Biochemist: The target is a Big-1 domain-containing protein from an Actinomycetes bacterium.

Target sequence: MLELLVALTLPFKAILHAPTHTPHVNTPWPISIRVTDRTGHPIRARLTMRLLLGGVPVGKVDNGRVYTFTGTWRERKGEEITFPAEGRGHRLTFEALVTARGRTVKLNYWVQPR

Starting antibody Fv, numbered sequentially along each chain (H: heavy, L: light; target residues have no prefix): VH: QVQLVQSGAEVKKPGSSVKVSCKASGYSEDYLAIHWVRQAPGQGLEWMGWIAPGFDKTQYNEKFKGRVTITADKSTSTAYMELSSLRSEDTAVYYCARLPDDGDYWGQGTTVTVSS VL: DIQMTQSPSSLSASVGDRVTITCKASQNILIFVAWYQQKPGKAPKSLISSGSNLQSGVPSRFSGSGSGTDFTLTISSLQPEDFATYFCQQSESVSATFGQGTKVEIK

Predicted structure:
């Protein structure tokens, strides 16, 4: 019981906000990611993002760049994620990997471009 | 809750072909790729390829390209791996798997023995 | 085609020891490494994904670290049930590539 509770308890909270599961292809898809300790205070985090198809990595966001930030990460205007036309109609997974306090969490979000 | 159940062991002669099946039971609307990985006796894991049935998309390890064909039947939630022109060094346990995922599952393995 | 090189190929250790297994990638794979445990006659079992993401039901004595090309699996206090072979796997590209494995023997 104690081992299970420890395994389920992360030392931080991470939240992805995305505008839609069905973005139009080649259209900006602005997201944000907020990372806090368990009491809601912003903490330092690292972020990398990619696209999966059937769990297989098929694309990198920003060429695999790792972002370092405190609290909330937002895309800069003009640098938002877009989905290419070959993805239209296919269920993709947007995967954000957030590392804080020595632990990594996946924030997976399905996307079906149209 | 998702299980990958593979077909039974095979004994084959050199030059023949083998077709191994991998049925996903339970959760059937999964677009996740099914990988094929083999392990020769006393050796490590060797990736052969994957299929993403919902996207009609495959990828092969170039080592096996030309000898391996990976297919799927979405109506039965079953993936297949066929290896042709068998040689003795193809003797191995063949696994189907979902890689890498929090819910990753491996089939129980299918032993293929290639001998004269 | 990304190559994964594990070391050591085998090791012997006592219950309670700290065990460290390393894996080197032939190119930068960021944090995209997975670790598996395989016991004789069984299919591999996922322990860690994406460098340090501990899988459900895996004891907390297992941990993963590293980024870029150098990755480490650590067992903080070896237990009798940890006798197994351990594999790393890169998950950065469309191909999956495994290390050759590390056999852990308990004295």
């Amino acid at each position: 019981m104690l081992e299970l509770l420890v395994a389920l308890t992360l030392p931080f909270k991470a939240i992805l906000h995305a505008p839609t599961h069905t973005p139009h292809v080649n259209t900006p898809w602005p997201i944000s990611i907020r990372v806090t300790d368990r009491t809601g205070h912003p903490i330092r985090a690292r972020l990398t993002m990619r696209l999966l198809l059937g769990g297989v990595p098929v694309g990198k966001v920003d060429n695999g760049r790792v972002y370092t930030f405190t609290g909330t990460w937002r895309e800069r205007k003009g640098e938002e994620i877009t989905f290419p036309a070959e993805g239209r109609g296919h269920r993709l997974t947007f995967e954000a990997l957030v590392t804080a306090r020595g632990r990594t969490v996946k924030l997976n979000y399905w996307v079906q471009p149209r | 809750q998702v299980q990958l159940v593979q077909s039974g062991a095979e004994v084959k002669k050199p030059g023949s072909s083998v077709k191994v099946s991998c049925k996903a039971s339970g959760y059937s609307e999964d677009y996740l790729a099914i990988h094929w990985v083999r392990q020769a006796p006393g050796q490590g894991l060797e990736w052969m390829g994957w299929i993403a049935p919902g996207f009609d998309k495959t990828q092969y390890n170039e080592k096996f390209k030309g000898r391996v064909t990976i297919t799927a039947d979405k109506s039965t939630s079953t993936a297949y791996m066929e290896l042709s022109s068998l040689r003795s060094e193809d003797t191995a346990v063949y696994y189907c798997a979902r890689l890498p995922d929090d819910g990753d599952y491996w089939g129980q393995g299918t032993t293929v023995t290639v001998s004269s | 085609d990304i190559q994964m090189t594990q070391s050591p190929s085998s090791l012997s250790a006592s219950v309670g020891d700290r065990v460290t297994i390393t894996c080197k990638a032939s190119q930068n794979i960021l944090i995209f490494v997975a670790w598996y445990q395989q016991k004789p006659g069984k299919a591999p079992k996922s322990l860690i994904s994406s460098g340090s993401n501990l899988q459900s039901g895996v004891p907390s004595r297992f941990s993963g670290s590293g980024s870029g090309t150098d990755f480490t699996l650590t067992i903080s206090s070896l237990q009798p049930e940890d006798f197994a072979t351990y594999f790393c796997q890169q998950s950065e590209s469309v191909s999956a590539t495994f290390g050759q494995g590390t056999k852990v023997e308990i004295k």

Structural biologist: Every structure and outcome here is computed, not measured, and each effect comes from comparing predicted interfaces.

Biochemist: What does L:F32W, in CDR-L1, do in the first round?

Structural biologist: It ranks lower than the starting design, which remains the parent sequence. Tryptophan is a larger aromatic than phenylalanine, but neither antibody has a reliable placement on the target, so contacts cannot explain the drop.

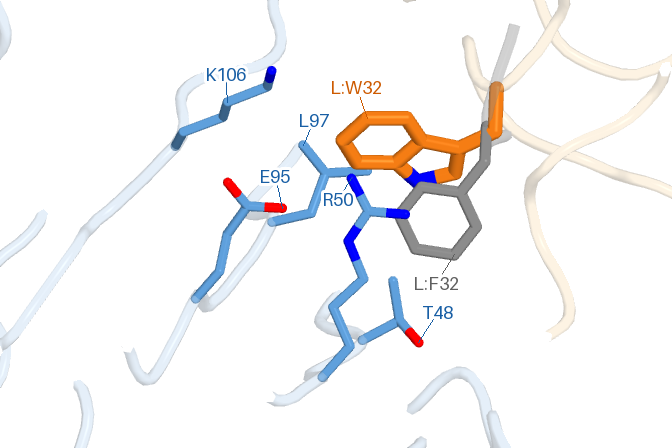
L:F32W near target T48, R50, E95, L97 and K106, with the old side chain gray, the new one orange and target residues blue. In every panel, a dashed line is a polar contact in that particular model; the text follows the consensus of the predictions, so the two can differ.

Biochemist: And H:K57A, in CDR-H2?

Structural biologist: That also ranks lower and is dropped. Alanine removes a long, positively charged side chain, but with the binding mode uncertain before and after, I cannot name a lost partner.

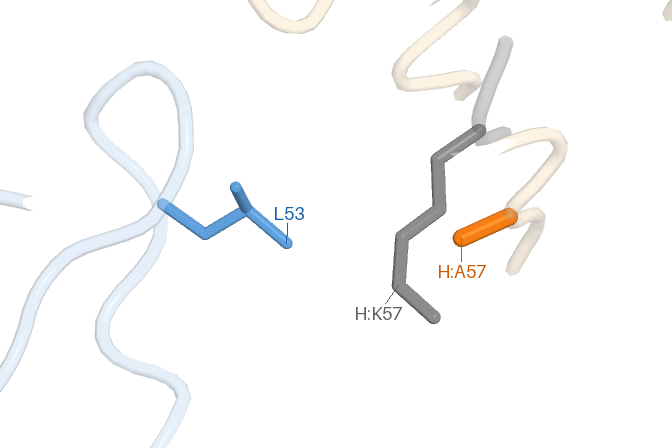
H:K57A with target L53.

Biochemist: What about L:V94L, in CDR-L3?

Structural biologist: The leucine version ranks below the parent sequence and is set aside. The side chain grows longer and stays hydrophobic, while the docking remains too doubtful to interpret.

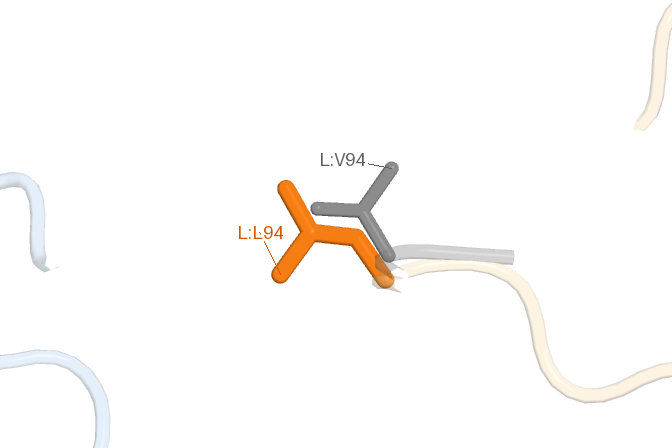
L:V94L, with the old binder overlaid on the new pose and no target residue close enough to draw.

Biochemist: Next door, how does L:S93T fare?

Structural biologist: It ranks lower, so serine stays. Threonine keeps the hydroxyl and adds a methyl branch, but again there is no dependable complex to read.

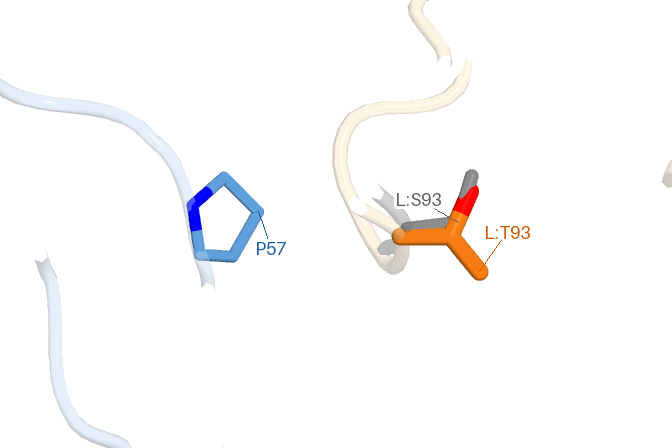
L:S93T with target P57.

Biochemist: What happens with H:L99G, in CDR-H3?

Structural biologist: It ranks far higher and becomes the parent sequence. The antibody now has a credible placement on the target, although the glycine makes no consistent contact with it. Removing the leucine may relieve crowding or let the loop take another shape, but the contacts do not settle that.

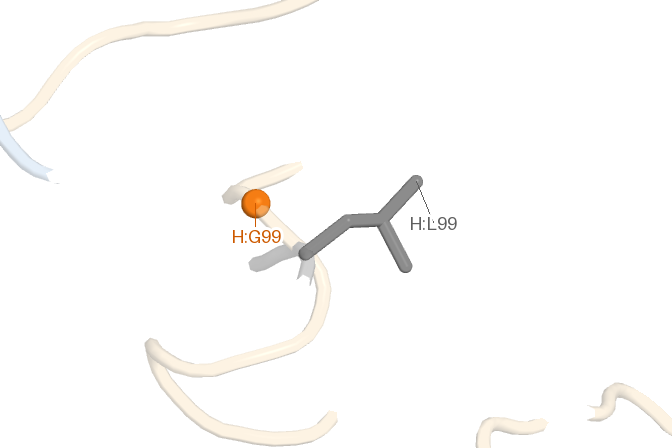
H:L99G, with no target residue close enough to draw.

Biochemist: The next round combines H:Y31D + L:F32Y, in the first CDR of each chain. What is the result?

Structural biologist: The pair ranks higher, and both swaps are carried forward. Position H:31 only grazes target G54 with either residue. L:F32 rests against R50 and L97; the tyrosine keeps those contacts, adds packing with E95, and hydrogen-bonds to R50 and E95. A ring tipped with a hydroxyl suits this mixture of charged and hydrophobic side chains.

Elsewhere, H:A33 meets V56, H:A52 meets L53 and the H:G54 backbone hydrogen-bonds to target H90, while H:K57 leaves L53. The tyrosine is a plausible contributor, but neither swap is tested alone.

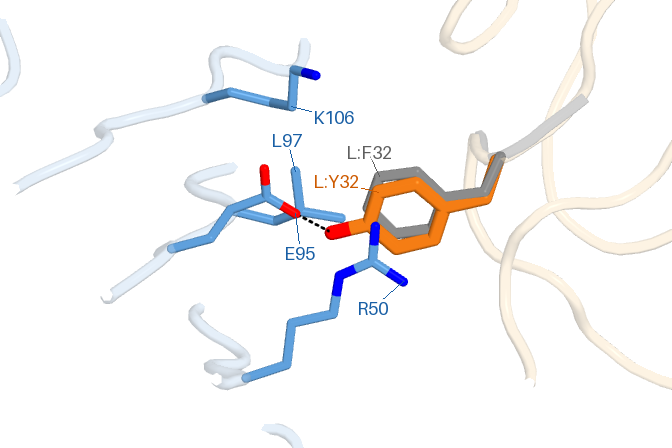
L:F32Y with target R50, E95, L97 and K106.

Biochemist: What does a negative charge do in CDR-L3, with L:S91D?

Structural biologist: The design ranks far lower, and the swap is discarded. Aspartate keeps serine's backbone hydrogen bond to R50 and adds a salt bridge to it. But although H:K57 regains L53, H:A33 loses V56, H:F55 loses E86 and H:G54 loses its bond to H90. I infer that accommodating the charge disturbs the heavy chain's fit by more than the bridge repays.

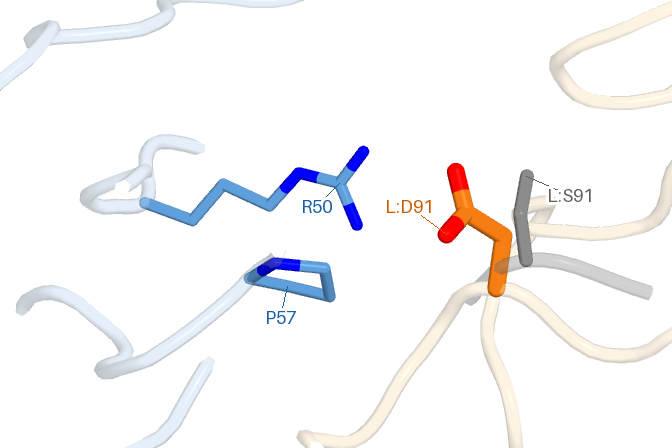
L:S91D with target R50 and P57.

Biochemist: And H:F55I, in CDR-H2?

Structural biologist: Isoleucine ranks far lower, so phenylalanine stays. The ring lies against L53, E86, G87 and H90, whereas isoleucine reaches only L53 and H90. H:K57 also loses V58. A broad, flat side chain probably covers this patch better than a branched one.

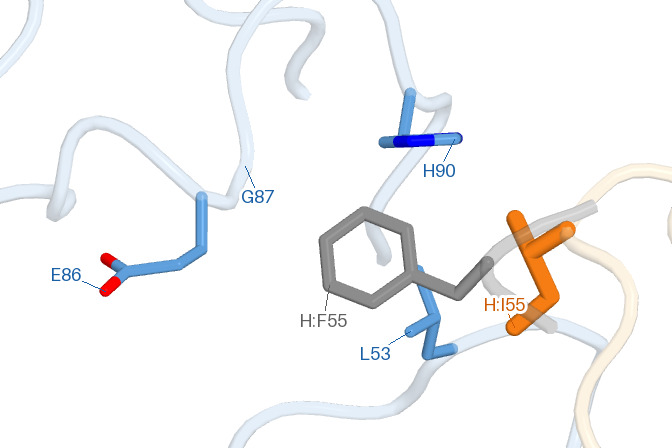
H:F55I with target L53, E86, G87 and H90.

Biochemist: How about L:Y32L + L:S93L, in CDR-L1 and CDR-L3?

Structural biologist: Together they rank far lower, and neither is kept. L:L32 still touches R50 and L97, but it loses the tyrosine's hydrogen bonds and all contact with E95. Position L:93 goes from skimming P57 to skimming P57 and K60, and the H:G54 bond to H90 disappears. Losing the tyrosine's polar contacts is a likely cost, though the two effects cannot be separated.

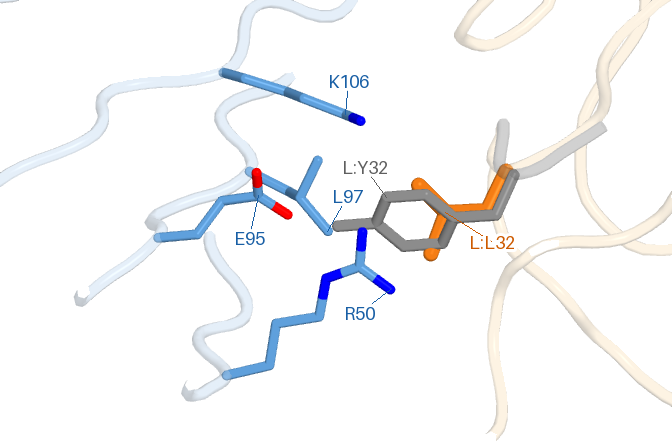
L:Y32L with target R50, E95, L97 and K106.

Biochemist: What comes of L:S50N, in CDR-L2?

Structural biologist: It ranks far below the parent sequence and is rejected. Serine sits against K106 and hydrogen-bonds to it, while asparagine only brushes K106 and R50. L:L30 also loses L97, L:Y32 loses its packing with E95 and H:K57 loses V58. Both residues are polar, so the site seems sensitive to size and geometry.

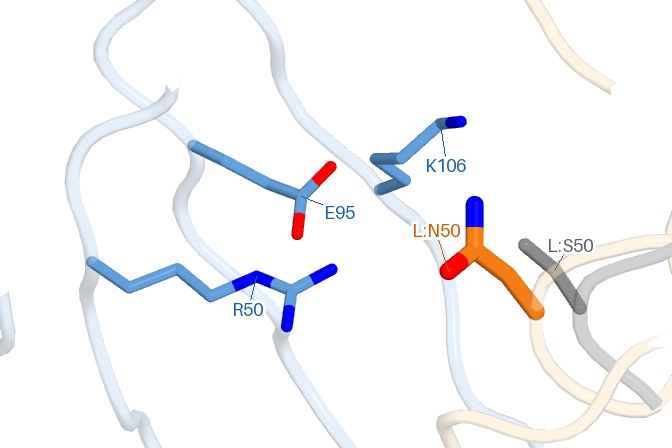
L:S50N with target R50, E95 and K106.

Biochemist: Then H:G54I + L:I31L, in CDR-H2 and CDR-L1?

Structural biologist: This combination ranks far lower and goes no further. In the parent sequence, the H:G54 backbone bonds to H90, and L:I31 nestles against L97 and T104. With the swaps, the antibody no longer docks convincingly. Bulk in place of glycine could distort the loop, or leucine's different branching could spoil the packing; this round cannot say which.

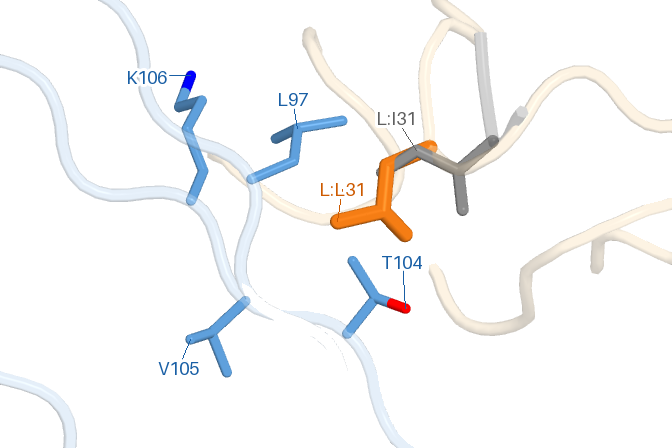
L:I31L with target L97, T104, V105 and K106.

Biochemist: What if only that light-chain position changes, with L:I31K?

Structural biologist: Lysine ranks far lower, and isoleucine is retained. Contact with T104 survives, but contact with L97 goes. L:Y32 also stops packing against E95, and H:F55 loses L53 and G87. A flexible, charged side chain is probably a poor partner for L97, especially with the positive K106 nearby.

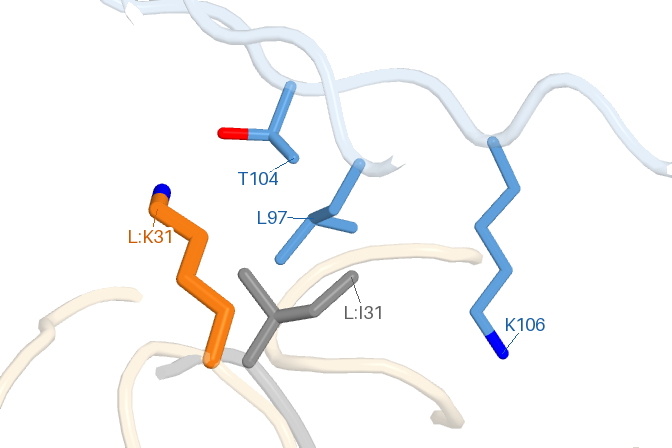
L:I31K with target L97, T104 and K106.

Biochemist: And its neighbor in CDR-L1, with L:L30F?

Structural biologist: That ranks higher, giving a new parent sequence. Leucine touches only L97, while phenylalanine spans T48, V66 and L97. The heavy chain adjusts: H:P53 gains target G54, but H:G54 loses its bond to H90, and H:F55 loses E86 and G87. Wider coverage of a largely nonpolar patch appears to outweigh those losses.

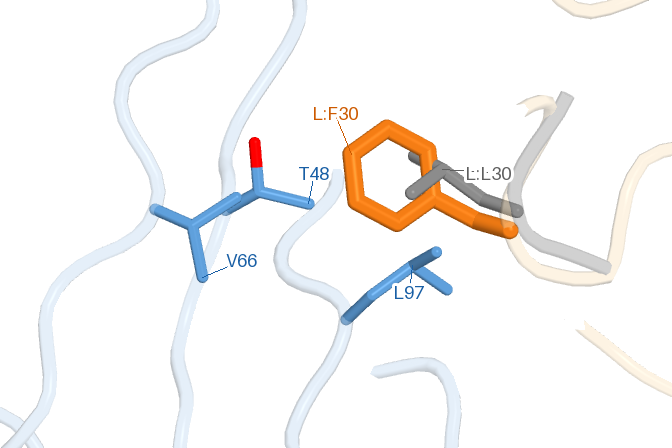
L:L30F with target T48, V66 and L97.

Biochemist: How does H:D101G, in CDR-H3, compare?

Structural biologist: It ranks far lower, so aspartate stays. H:D101 forms a salt bridge with K106, whereas glycine merely comes close to target G55. H:P53 also loses target G54. The charge pair is probably important, though extra loop flexibility could contribute to the drop.

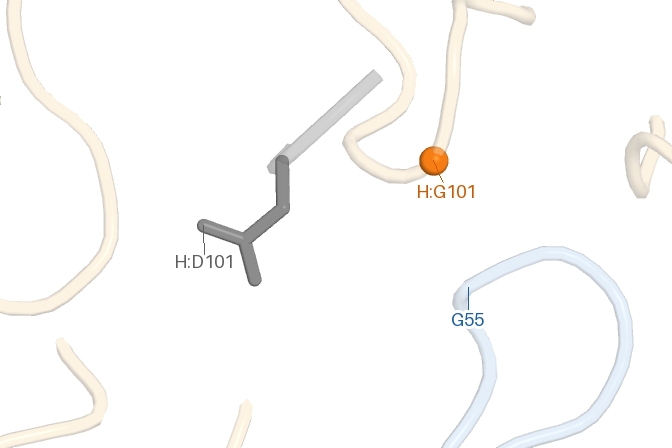
H:D101G with target G55, the old binder overlaid on the new pose.

Biochemist: What about H:P100A + L:A96Y, in the third CDR of each chain?

Structural biologist: The result ranks far lower, and both swaps are dropped. Neither proline nor alanine at H:100 touches the target consistently. L:A96 has no lasting contact either, but the tyrosine reaches P57, and H:W50 gains V58. Meanwhile H:L32 and H:P53 lose target G54, and H:K57 loses V58. The new ring may displace the heavy chain, or losing proline may loosen CDR-H3.

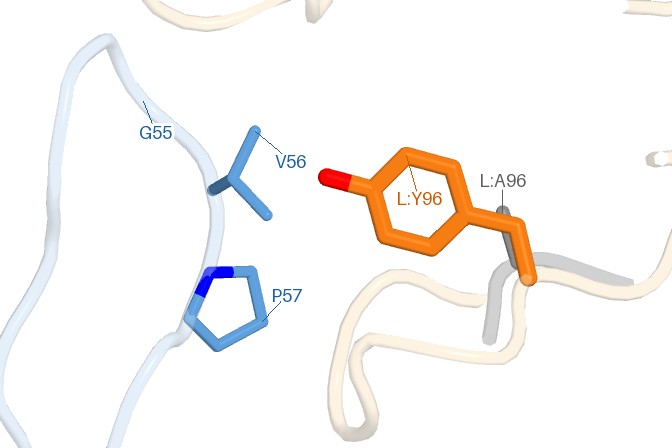
L:A96Y with target G55, V56 and P57.

Biochemist: And L:V94S, back in CDR-L3?

Structural biologist: The ranking is essentially unchanged, and the parent sequence stands. Valine just grazes P57, and serine grazes V56 and P57. H:W50 gains V58 and H:K57 trades V58 for L53, while H:A33 loses V56 and H:P53 loses target G54. This looks like an edge position that tolerates a small polar residue.

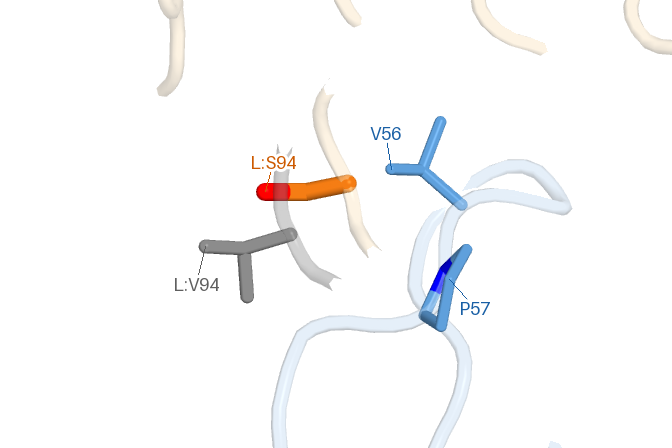
L:V94S with target V56 and P57.

Biochemist: What does H:A52I + H:G54T do in CDR-H2?

Structural biologist: It ranks far lower and is not kept. Isoleucine touches L53 as alanine does, while threonine loses glycine's faint contact with H90. The antibody shifts on the target: L:F30 picks up K60 and G64, and L:S52 hydrogen-bonds to T104, but H:A33 loses V56, H:P53 loses target G54 and H:K57 loses V58. The loop may lack room for these branched side chains, though neither can be blamed alone.

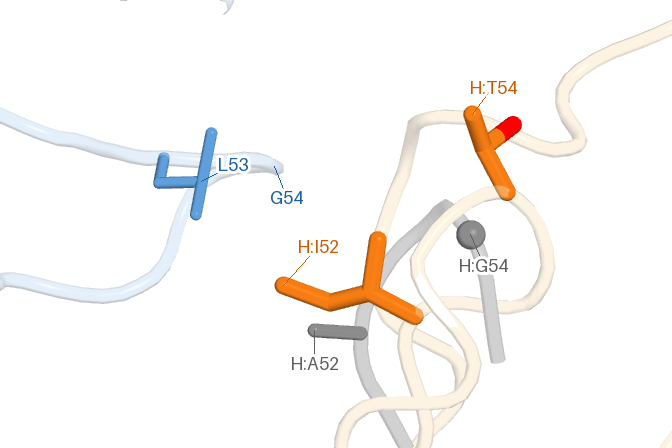
H:A52I + H:G54T with target L53 and G54, the old binder overlaid on the new pose.

Biochemist: Which design comes out best overall?

Structural biologist: The one carrying H:Y31D + H:L99G + L:L30F + L:F32Y. It ranks far higher than the start and has a confidently predicted interface, though whether it really binds is unknown.

Final sequence: VH: QVQLVQSGAEVKKPGSSVKVSCKASGYSEDDLAIHWVRQAPGQGLEWMGWIAPGFDKTQYNEKFKGRVTITADKSTSTAYMELSSLRSEDTAVYYCARGPDDGDYWGQGTTVTVSS VL: DIQMTQSPSSLSASVGDRVTITCKASQNIFIYVAWYQQKPGKAPKSLISSGSNLQSGVPSRFSGSGSGTDFTLTISSLQPEDFATYFCQQSESVSATFGQGTKVEIK

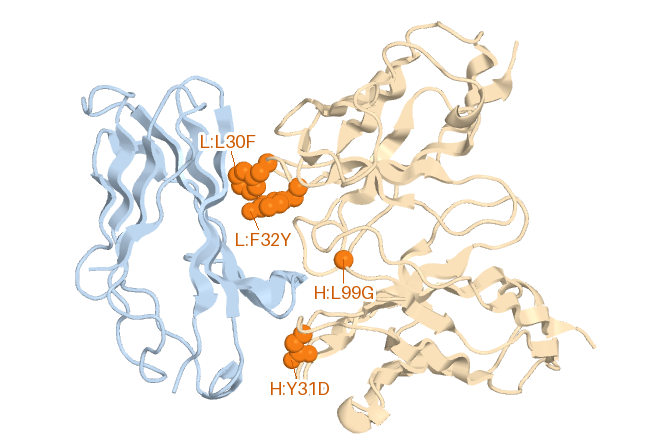
The whole final complex, with the target pale blue, the binder pale orange and side chains that differ from the start as orange spheres.

Biochemist: So what does this target want from a binder?

Structural biologist: The predictions favor a cluster of CDR-L1 side chains around target L97: phenylalanine at L:30 reaching T48 and V66, isoleucine at L:31 touching T104, and tyrosine at L:32 hydrogen-bonding to R50 and E95.

They also favor well-placed partners for the target's positive charges. K106 takes an aspartate at H:101 and a small serine at L:50. R50 bonds to the backbones of L:S91 and L:E92, and that glutamate pairs with K60.

The heavy chain fits closely along target L53 to V58, using H:L32, H:A33, H:W50, H:A52, H:P53 and H:K57, with a backbone hydrogen bond between H:A33 and target G54. H:D56 hydrogen-bonds to H90. Glycine is favored over leucine at H:99 despite making no steady contact, and phenylalanine over isoleucine at H:55, though that comparison precedes L:L30F.

The predictions argue against lysine at L:31, asparagine at L:50, aspartate at L:91 and glycine at H:101. Bulk at H:52, H:54 or L:96 is suspect too, although it appears only in paired swaps. A new contact, even a salt bridge, is no guarantee of a higher rank when the fit suffers elsewhere.